Shaping a nanobody against a bacterial dehydratase

The target was 4a-hydroxytetrahydrobiopterin dehydratase from Sessilibacter corallicola: MSQYSQMNERDIDQELSRLIGWIKIESEGIAKLEKVFSYRDYQQAVQSAQRVADLADEHNHHPLLIIEWGKLTVQWWTHSANGLSETDFNLARATDDLLFVPQ

The starting binder was a nanobody of 123 residues: QVQLQESGGGLVQAGGSLRLSCAASGQTLSNYIVGWFRQAPGKEREFVALILGSRGSAYYADSVQGRFTISRDNAETTVYLQMNSLKPEDTAVYYCAAKRWGSTGRLADADYWGQGTQVTVSS

The two are predicted to dock like this:
């Protein structure tokens, strides 16, 4: 199965249970992973967003990033799958690794 | 499974340089996030640097930003930490760690760690 193929709901629920702080949302019928990260100020949120952007370029798979004062929202999904693929879960875990690192 | 071995530590005067190596055996590091951590006596282990994937994006702790550079060889079996402008505060045992990208857990809790190499910076 392609790592970009749409996952069924049972597999999504199983993988989601192994993540901390990520939730499944649906936007216009499309399932996405979302996590909100909190920071002391706007510049820390911007720096964290840049790290996620670099991760996205490394894997040629790009999230929605929403930067607000003290807050970064990250959403992963796979456009070609109209929903979630294994790649989205892999990148959610990698996002956690990357943003664990102090700034 | 991968096994990691650090080398390149030693005694150096403040302002000097050292280059640490983290050699992998068993597998290449191409599918791993690889990082350096350090632990000074009486302190908790702290993050130093990490390197992503084949494109080589690198991230550093604030305390070493601009002085240390993490890199990897083309064969992706060795990760380096070039340490310039060393300070006494950099004295510690340096460890490399590897975690397969996308796997469960954090890099700080990775299953693969080296044995460590001592770096001592005298004033």

The starting site was mostly helical. The nanobody's CDR2 loop met the target's Arg51, Asp54, Leu55 and Glu58, while CDR3 reached Arg93 and Asp97. Target Leu98 lay between these patches, with Phe100 and Val101 on a loop beyond it. Numbering runs sequentially along each chain, without an antibody scheme.

All structures and binding effects described here were computed, and none was measured. Each round changed the template, meaning the best design up to that point. Substituted residues always belong to the binder, and their contact partners to the target.

Round 1 put tryptophan in place of Leu52, a CDR2 residue resting on the target's Leu55 and Leu98. The substitution was predicted to strengthen binding, and the variant became the template. Trp52 kept those contacts and extended to Asp54 and Glu58, probably because its broad ring covered more of the helix. Binder Arg55 traded its contacts with Glu58 and the Asp57 backbone for a salt bridge to Asp54.

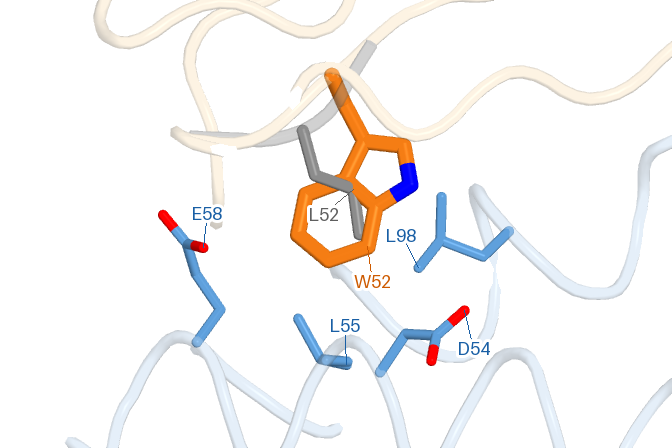
Tryptophan in place of Leu52 beside Asp54, Leu55, Glu58 and Leu98, with the old side chain gray, the new one orange and target residues blue. Only one of the repeated predictions is pictured each time, with dashes for its possible hydrogen bonds; only those that persist from model to model count as bonds in the text.

Round 2 tried leucine in place of Tyr59 in CDR2, which lay against the target's Arg51 and Leu98 and hydrogen-bonded to Asp54. This came out behind in the prediction. Leucine preserved the packing but had no hydroxyl for the hydrogen bond. The binder's Arg55 salt bridge and some packing by Trp52 and Trp101 also disappeared, suggesting that tyrosine steadied its surroundings.

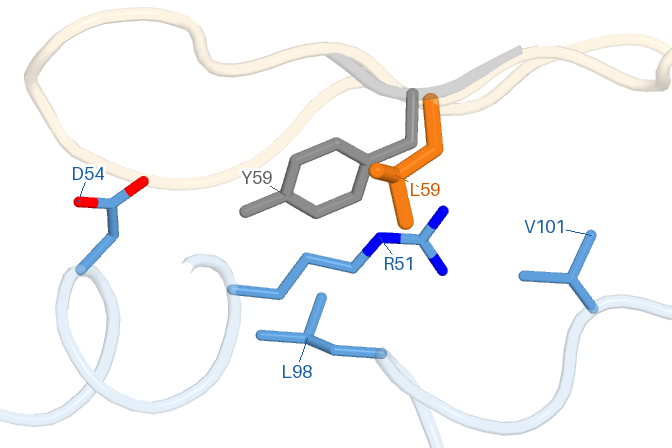
Leucine in place of Tyr59, near target Arg51, Asp54, Leu98 and Val101.

In round 3, leucine in place of Tyr59 was paired with isoleucine in place of Leu50, a CDR2 residue touching target Val101. The pair made a far poorer predicted binder, with no reliable docking arrangement. Since Leu59 alone had cost less, isoleucine's branching near the backbone may have added strain.

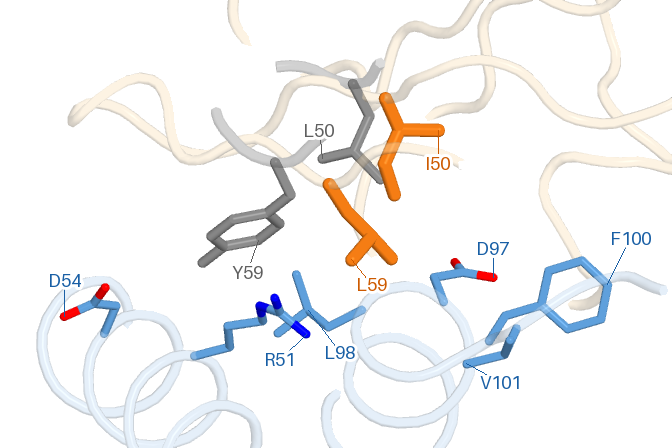
Leucine in place of Tyr59 and isoleucine in place of Leu50, near target Arg51, Asp54, Leu98 and Val101.

Round 4 introduced proline in place of Ile33, arginine in place of Ser57 and glycine in place of Leu107. Ile33 in CDR1 had packed against target Asp97, Ser57 in CDR2 had grazed Asp54, and Leu107 in CDR3 had bonded to Asp97 through its backbone. By the score, the variant was greatly inferior, and its placement was uncertain. Proline restricts a backbone and glycine loosens it, so either could have disturbed the loops around Asp97.

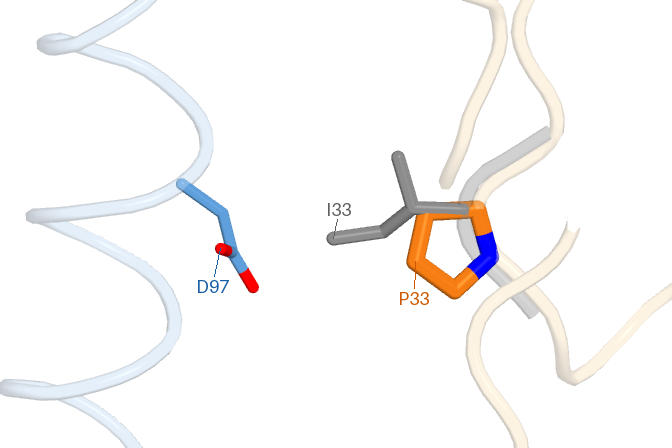
Proline in place of Ile33, overlaid on the template's pose near target Asp97.

Round 5 combined histidine in place of Gly53, valine in place of Lys99 and phenylalanine in place of Leu107. Gly53 in CDR2 had only brushed target Glu58, whereas Lys99 in CDR3 formed a salt bridge with Asp97, the partner of Leu107's backbone. The set was predicted to weaken binding sharply, and no convincing complex emerged. Losing the charge pair was one plausible cause among the three changes.

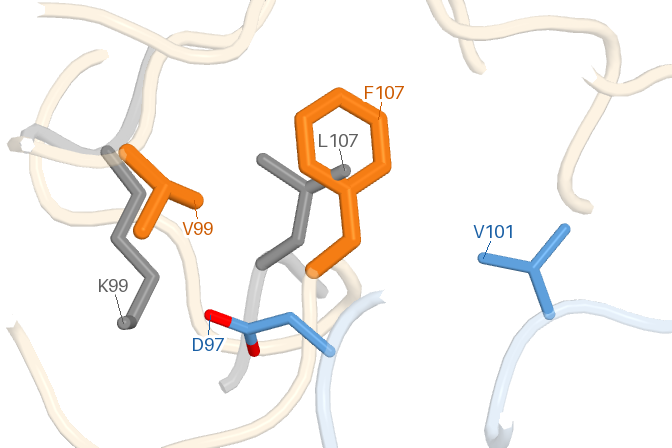
Valine in place of Lys99 and phenylalanine in place of Leu107, overlaid on the template's pose near target Asp97 and Val101.

For round 6, the substitutions were tyrosine in place of Arg55, leucine in place of Ser57 and methionine in place of Leu107. The first two positions faced target Asp54, through a salt bridge and a glancing contact respectively, and the third bonded to Asp97. The design fell far behind in the prediction and lacked a dependable pose. Removing a positive charge beside an acidic patch may have contributed.

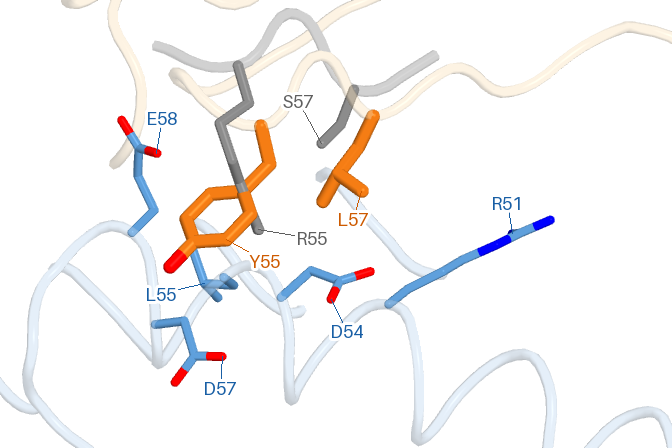
Tyrosine in place of Arg55 and leucine in place of Ser57, near target Asp54, Asp57 and Glu58.

Round 7 placed isoleucine in place of Trp52, asparagine in place of Trp101 and tyrosine in place of Ser103. Trp52 had covered the patch around target Leu55. In CDR3, Trp101 had leaned on His59, Asn90 and Leu91, and Ser103 had skimmed Arg93. The result was a much poorer predicted binder that could not be positioned with confidence. Giving up both large rings probably removed too much nonpolar surface.

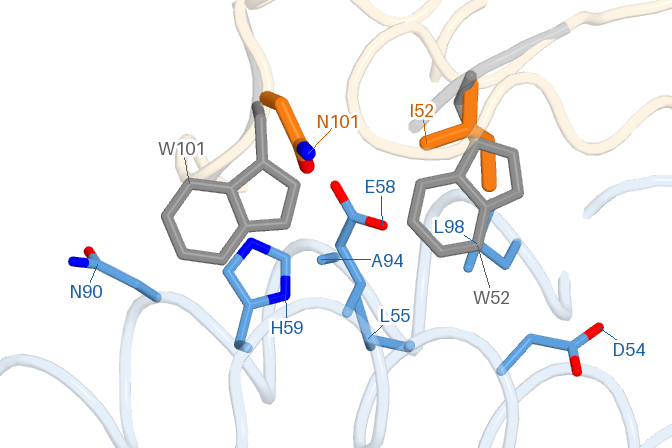
Isoleucine in place of Trp52 and asparagine in place of Trp101, overlaid on the template's pose near target Leu55, His59, Asn90 and Leu98.

Round 8 tested leucine in place of Trp101, the residue against target His59, Asn90 and Leu91, with tyrosine in place of Thr104, which hardly reached Arg93 from CDR3. This pair came out ahead in the prediction and became the template. Leu101 settled against Ala94 and Leu98. Tyr104 lay against Arg18 and Arg93 and hydrogen-bonded to Glu15 and Arg18. The binder's Gly102 gained a backbone bond to Asp97, while Leu107 lost its own and Arg55 lost its salt bridge. A snug aliphatic contact and a ring reaching another helix probably outweighed these losses, though neither substitution was tested alone.

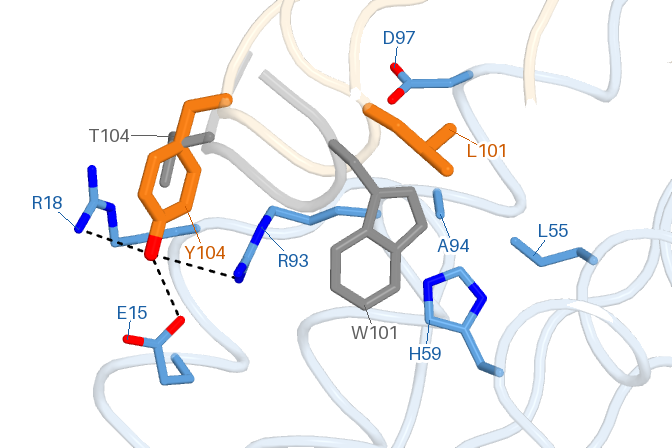
Leucine in place of Trp101 and tyrosine in place of Thr104, near target Glu15, Arg18, His59, Arg93 and Ala94.

Round 9 brought glycine in place of Leu50, valine in place of Tyr59 and glutamate in place of Gly102. Leu50 by then had no steady partner, Tyr59 rested on target Arg51 and Leu98, and the Gly102 backbone in CDR3 bonded to Arg93 and Asp97. Predicted binding weakened greatly, leaving no trustworthy pose. Glutamate may have crowded the close backbone approach while the smaller residues hollowed out CDR2.

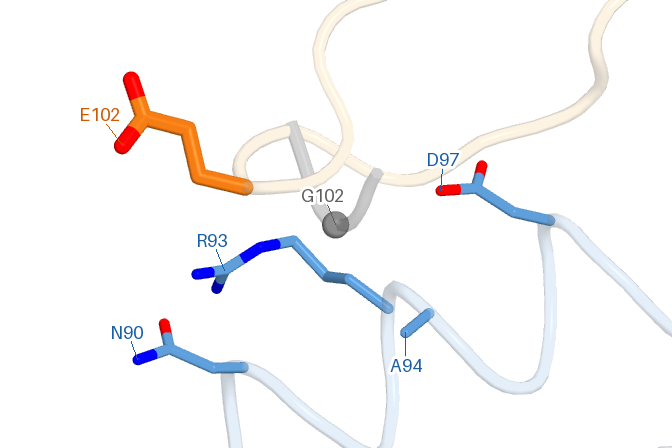
Glutamate in place of Gly102, overlaid on the template's pose near target Asn90, Arg93, Ala94 and Asp97.

Round 10 used arginine in place of Ile33, tyrosine in place of Gly53 and aspartate in place of Tyr59. The old residues had met target Asp97, the edge of Glu58, and Arg51 with Leu98, respectively. This design was far inferior by the score, and it docked differently. Arg33 formed a salt bridge with Glu58 and a hydrogen bond with Gln103, Asp59 paired with Arg51, and Tyr53 found no lasting partner. The new charge pairs apparently could not make up for the original fit.

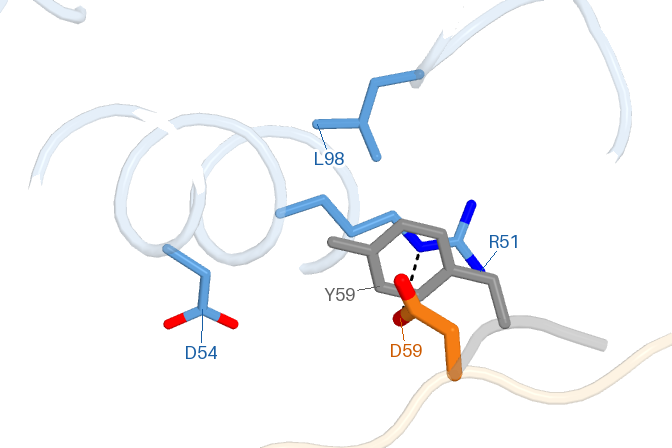
Aspartate in place of Tyr59, with target Arg51, Asp54 and Leu98.

Round 11 set phenylalanine in place of Leu50, arginine in place of Ser57 and isoleucine in place of Arg100. Leu50 lacked a stable contact, Ser57 grazed target Asp54, and Arg100 in CDR3 grazed Asp97. The combination was a better predicted binder and took over as the template. Phe50 packed against Leu98 and Val101, Arg57 made a salt bridge with Asp54, and Ile100 stayed peripheral. Binder Phe37, in the framework, picked up Phe100, while Tyr59 let go of Leu98. The added packing and charge pairing likely shared the credit. Arg57 had also appeared in round 4, a reminder that a group's result cannot be assigned to each member.

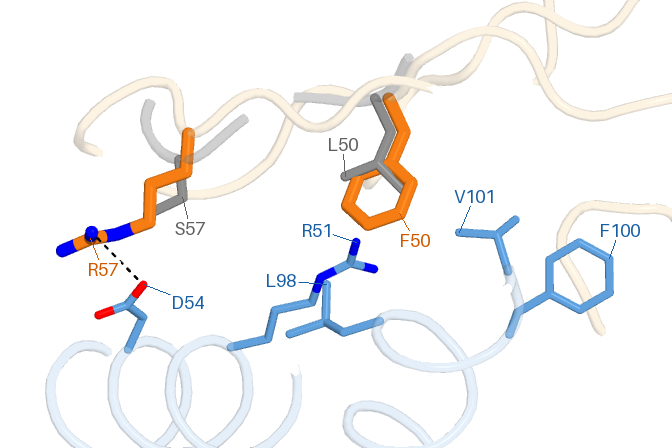
Phenylalanine in place of Leu50 and arginine in place of Ser57, near target Asp54, Leu98, Phe100 and Val101.

Round 12 examined lysine in place of Trp52 and histidine in place of Ser54, both in CDR2. The tryptophan had spanned target Asp54, Leu55, Glu58 and Leu98, and the serine had bonded to Glu58 through backbone and side chain. They were predicted to weaken binding severely, and the docking became uncertain. Lysine probably covered the leucines poorly despite the acids nearby, and histidine may have been too bulky to replace serine.

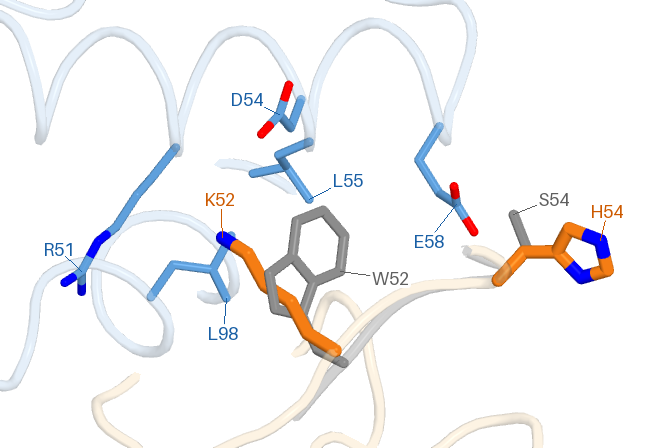
Lysine in place of Trp52 and histidine in place of Ser54, overlaid on the template's pose near target Asp54, Leu55, Glu58 and Leu98.

In round 13 came glutamate in place of Ser103, on the fringe of target Arg93 and Asp97, and aspartate in place of Tyr104, which engaged Glu15, Arg18 and Arg93. The prediction put this variant far behind. Asp104 formed salt bridges with both arginines, while Glu103 remained marginal. Exposed charge pairs may have been worth less than the ring's packing, and the added acids may have been repelled by Glu15 and Asp97.

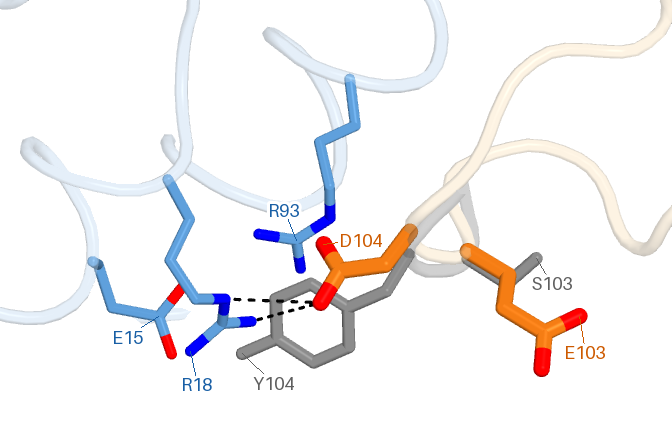
Aspartate in place of Tyr104 and glutamate in place of Ser103, near target Glu15, Arg18 and Arg93.

Round 14 made a single substitution, aspartate in place of Gly102, whose backbone bonded to target Arg93 and Asp97. It gave a much poorer predicted binder with no settled pose. As with glutamate in round 9, the likely trouble was an acidic side chain forced into a tight space beside Asp97.

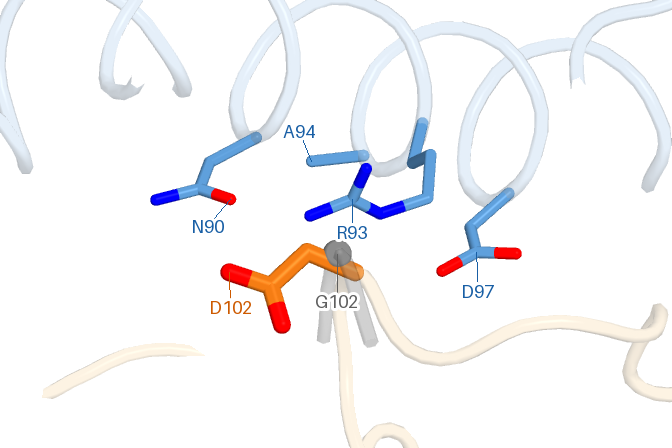
Aspartate in place of Gly102, near target Asn90, Arg93, Ala94 and Asp97.

Round 15 had leucine in place of Phe50, phenylalanine in place of Trp52 and serine in place of Arg57. Phe50 had touched target Leu98 and Val101, Trp52 the patch around Leu55, and Arg57 its salt-bridge partner Asp54. The variant was inferior by the score. Leu50 and Ser57 made only faint contact, Phe52 fell short of Glu58, and binder Leu101 lost Leu98. A new salt bridge from binder Asp62 to target Arg40 apparently did not offset the thinner coverage.

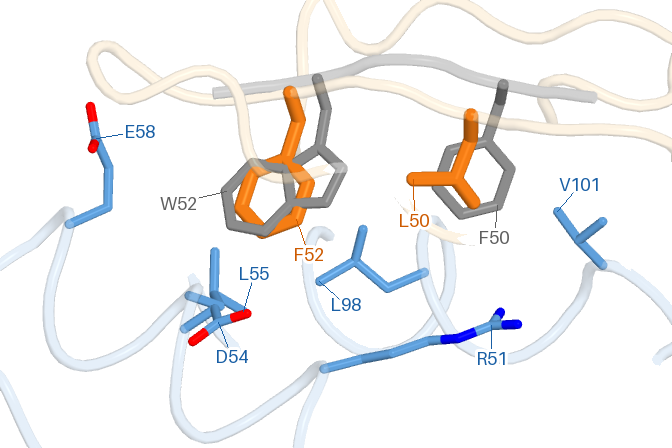
Phenylalanine in place of Trp52 and leucine in place of Phe50, near target Leu55, Glu58, Leu98 and Val101.

Round 16 put serine in place of Gly53, which lay just within reach of target Glu58. This was predicted to weaken binding greatly. Ser53 held no steady contact. The binder's Phe37 lost Phe100, Phe50 lost Val101, and Phe47 slid from Val101 to Phe100 and Pro102. Local contacts did not explain so large an effect, but the loop may have needed a backbone shape that glycine adopts most easily.

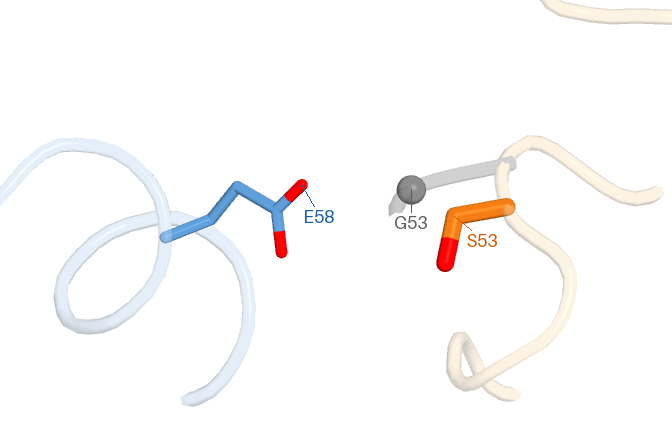
Serine in place of Gly53, near target Glu58.

Round 17 joined aspartate in place of Gly53, serine in place of Arg57 and arginine in place of Ser103. Arg57 had paired with target Asp54, while Gly53 bordered Glu58 and Ser103 bordered Arg93 and Asp97. The design came out far behind in the prediction, without a credible pose. Replacing the glycine may have sufficed, and CDR2 also became more negative opposite an acidic surface.

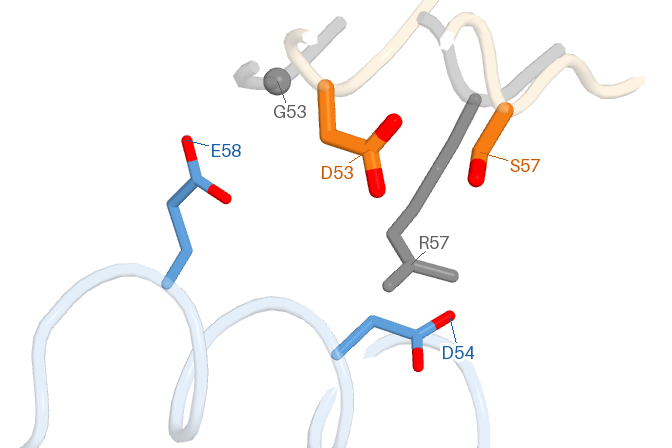
Serine in place of Arg57 and aspartate in place of Gly53, overlaid on the template's pose near target Asp54 and Glu58.

The best design was the template from round 11, carrying Phe50, Trp52, Arg57, Ile100, Leu101 and Tyr104. It was a far better predicted binder than the start, and its interface was modelled with confidence.

Its sequence was: QVQLQESGGGLVQAGGSLRLSCAASGQTLSNYIVGWFRQAPGKEREFVAFIWGSRGRAYYADSVQGRFTISRDNAETTVYLQMNSLKPEDTAVYYCAAKILGSYGRLADADYWGQGTQVTVSS

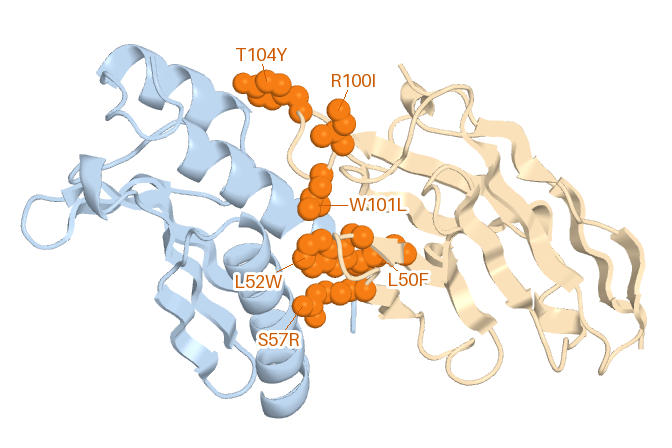
The whole final complex, with the target pale blue, the binder pale orange and side chains that differ from the start as orange spheres.

The predictions favored broad nonpolar coverage of the target's Leu55, Ala94, Leu98, Phe100 and Val101. The binder supplied it with aromatic rings at 50 and 52, leucine at 101, and the framework's Phe37 and Phe47. Around that core, the target's acids were met by positive or hydrogen-bonding groups: Arg57 for Asp54, Ser54 for Glu58, and Lys99, with Ile33 packing alongside, for Asp97. The target's arginines were best served by tyrosines, with Tyr59 against Arg51 and Tyr104 against Arg18 and Arg93.

The predictions also favored keeping the binder's glycines at 53 and 102, where even one small added side chain was very costly. They argued against shrinking Trp52 or Tyr59, adding acids near target Asp97, and trading packed rings for salt bridges, although much of that evidence came from substitutions made in groups.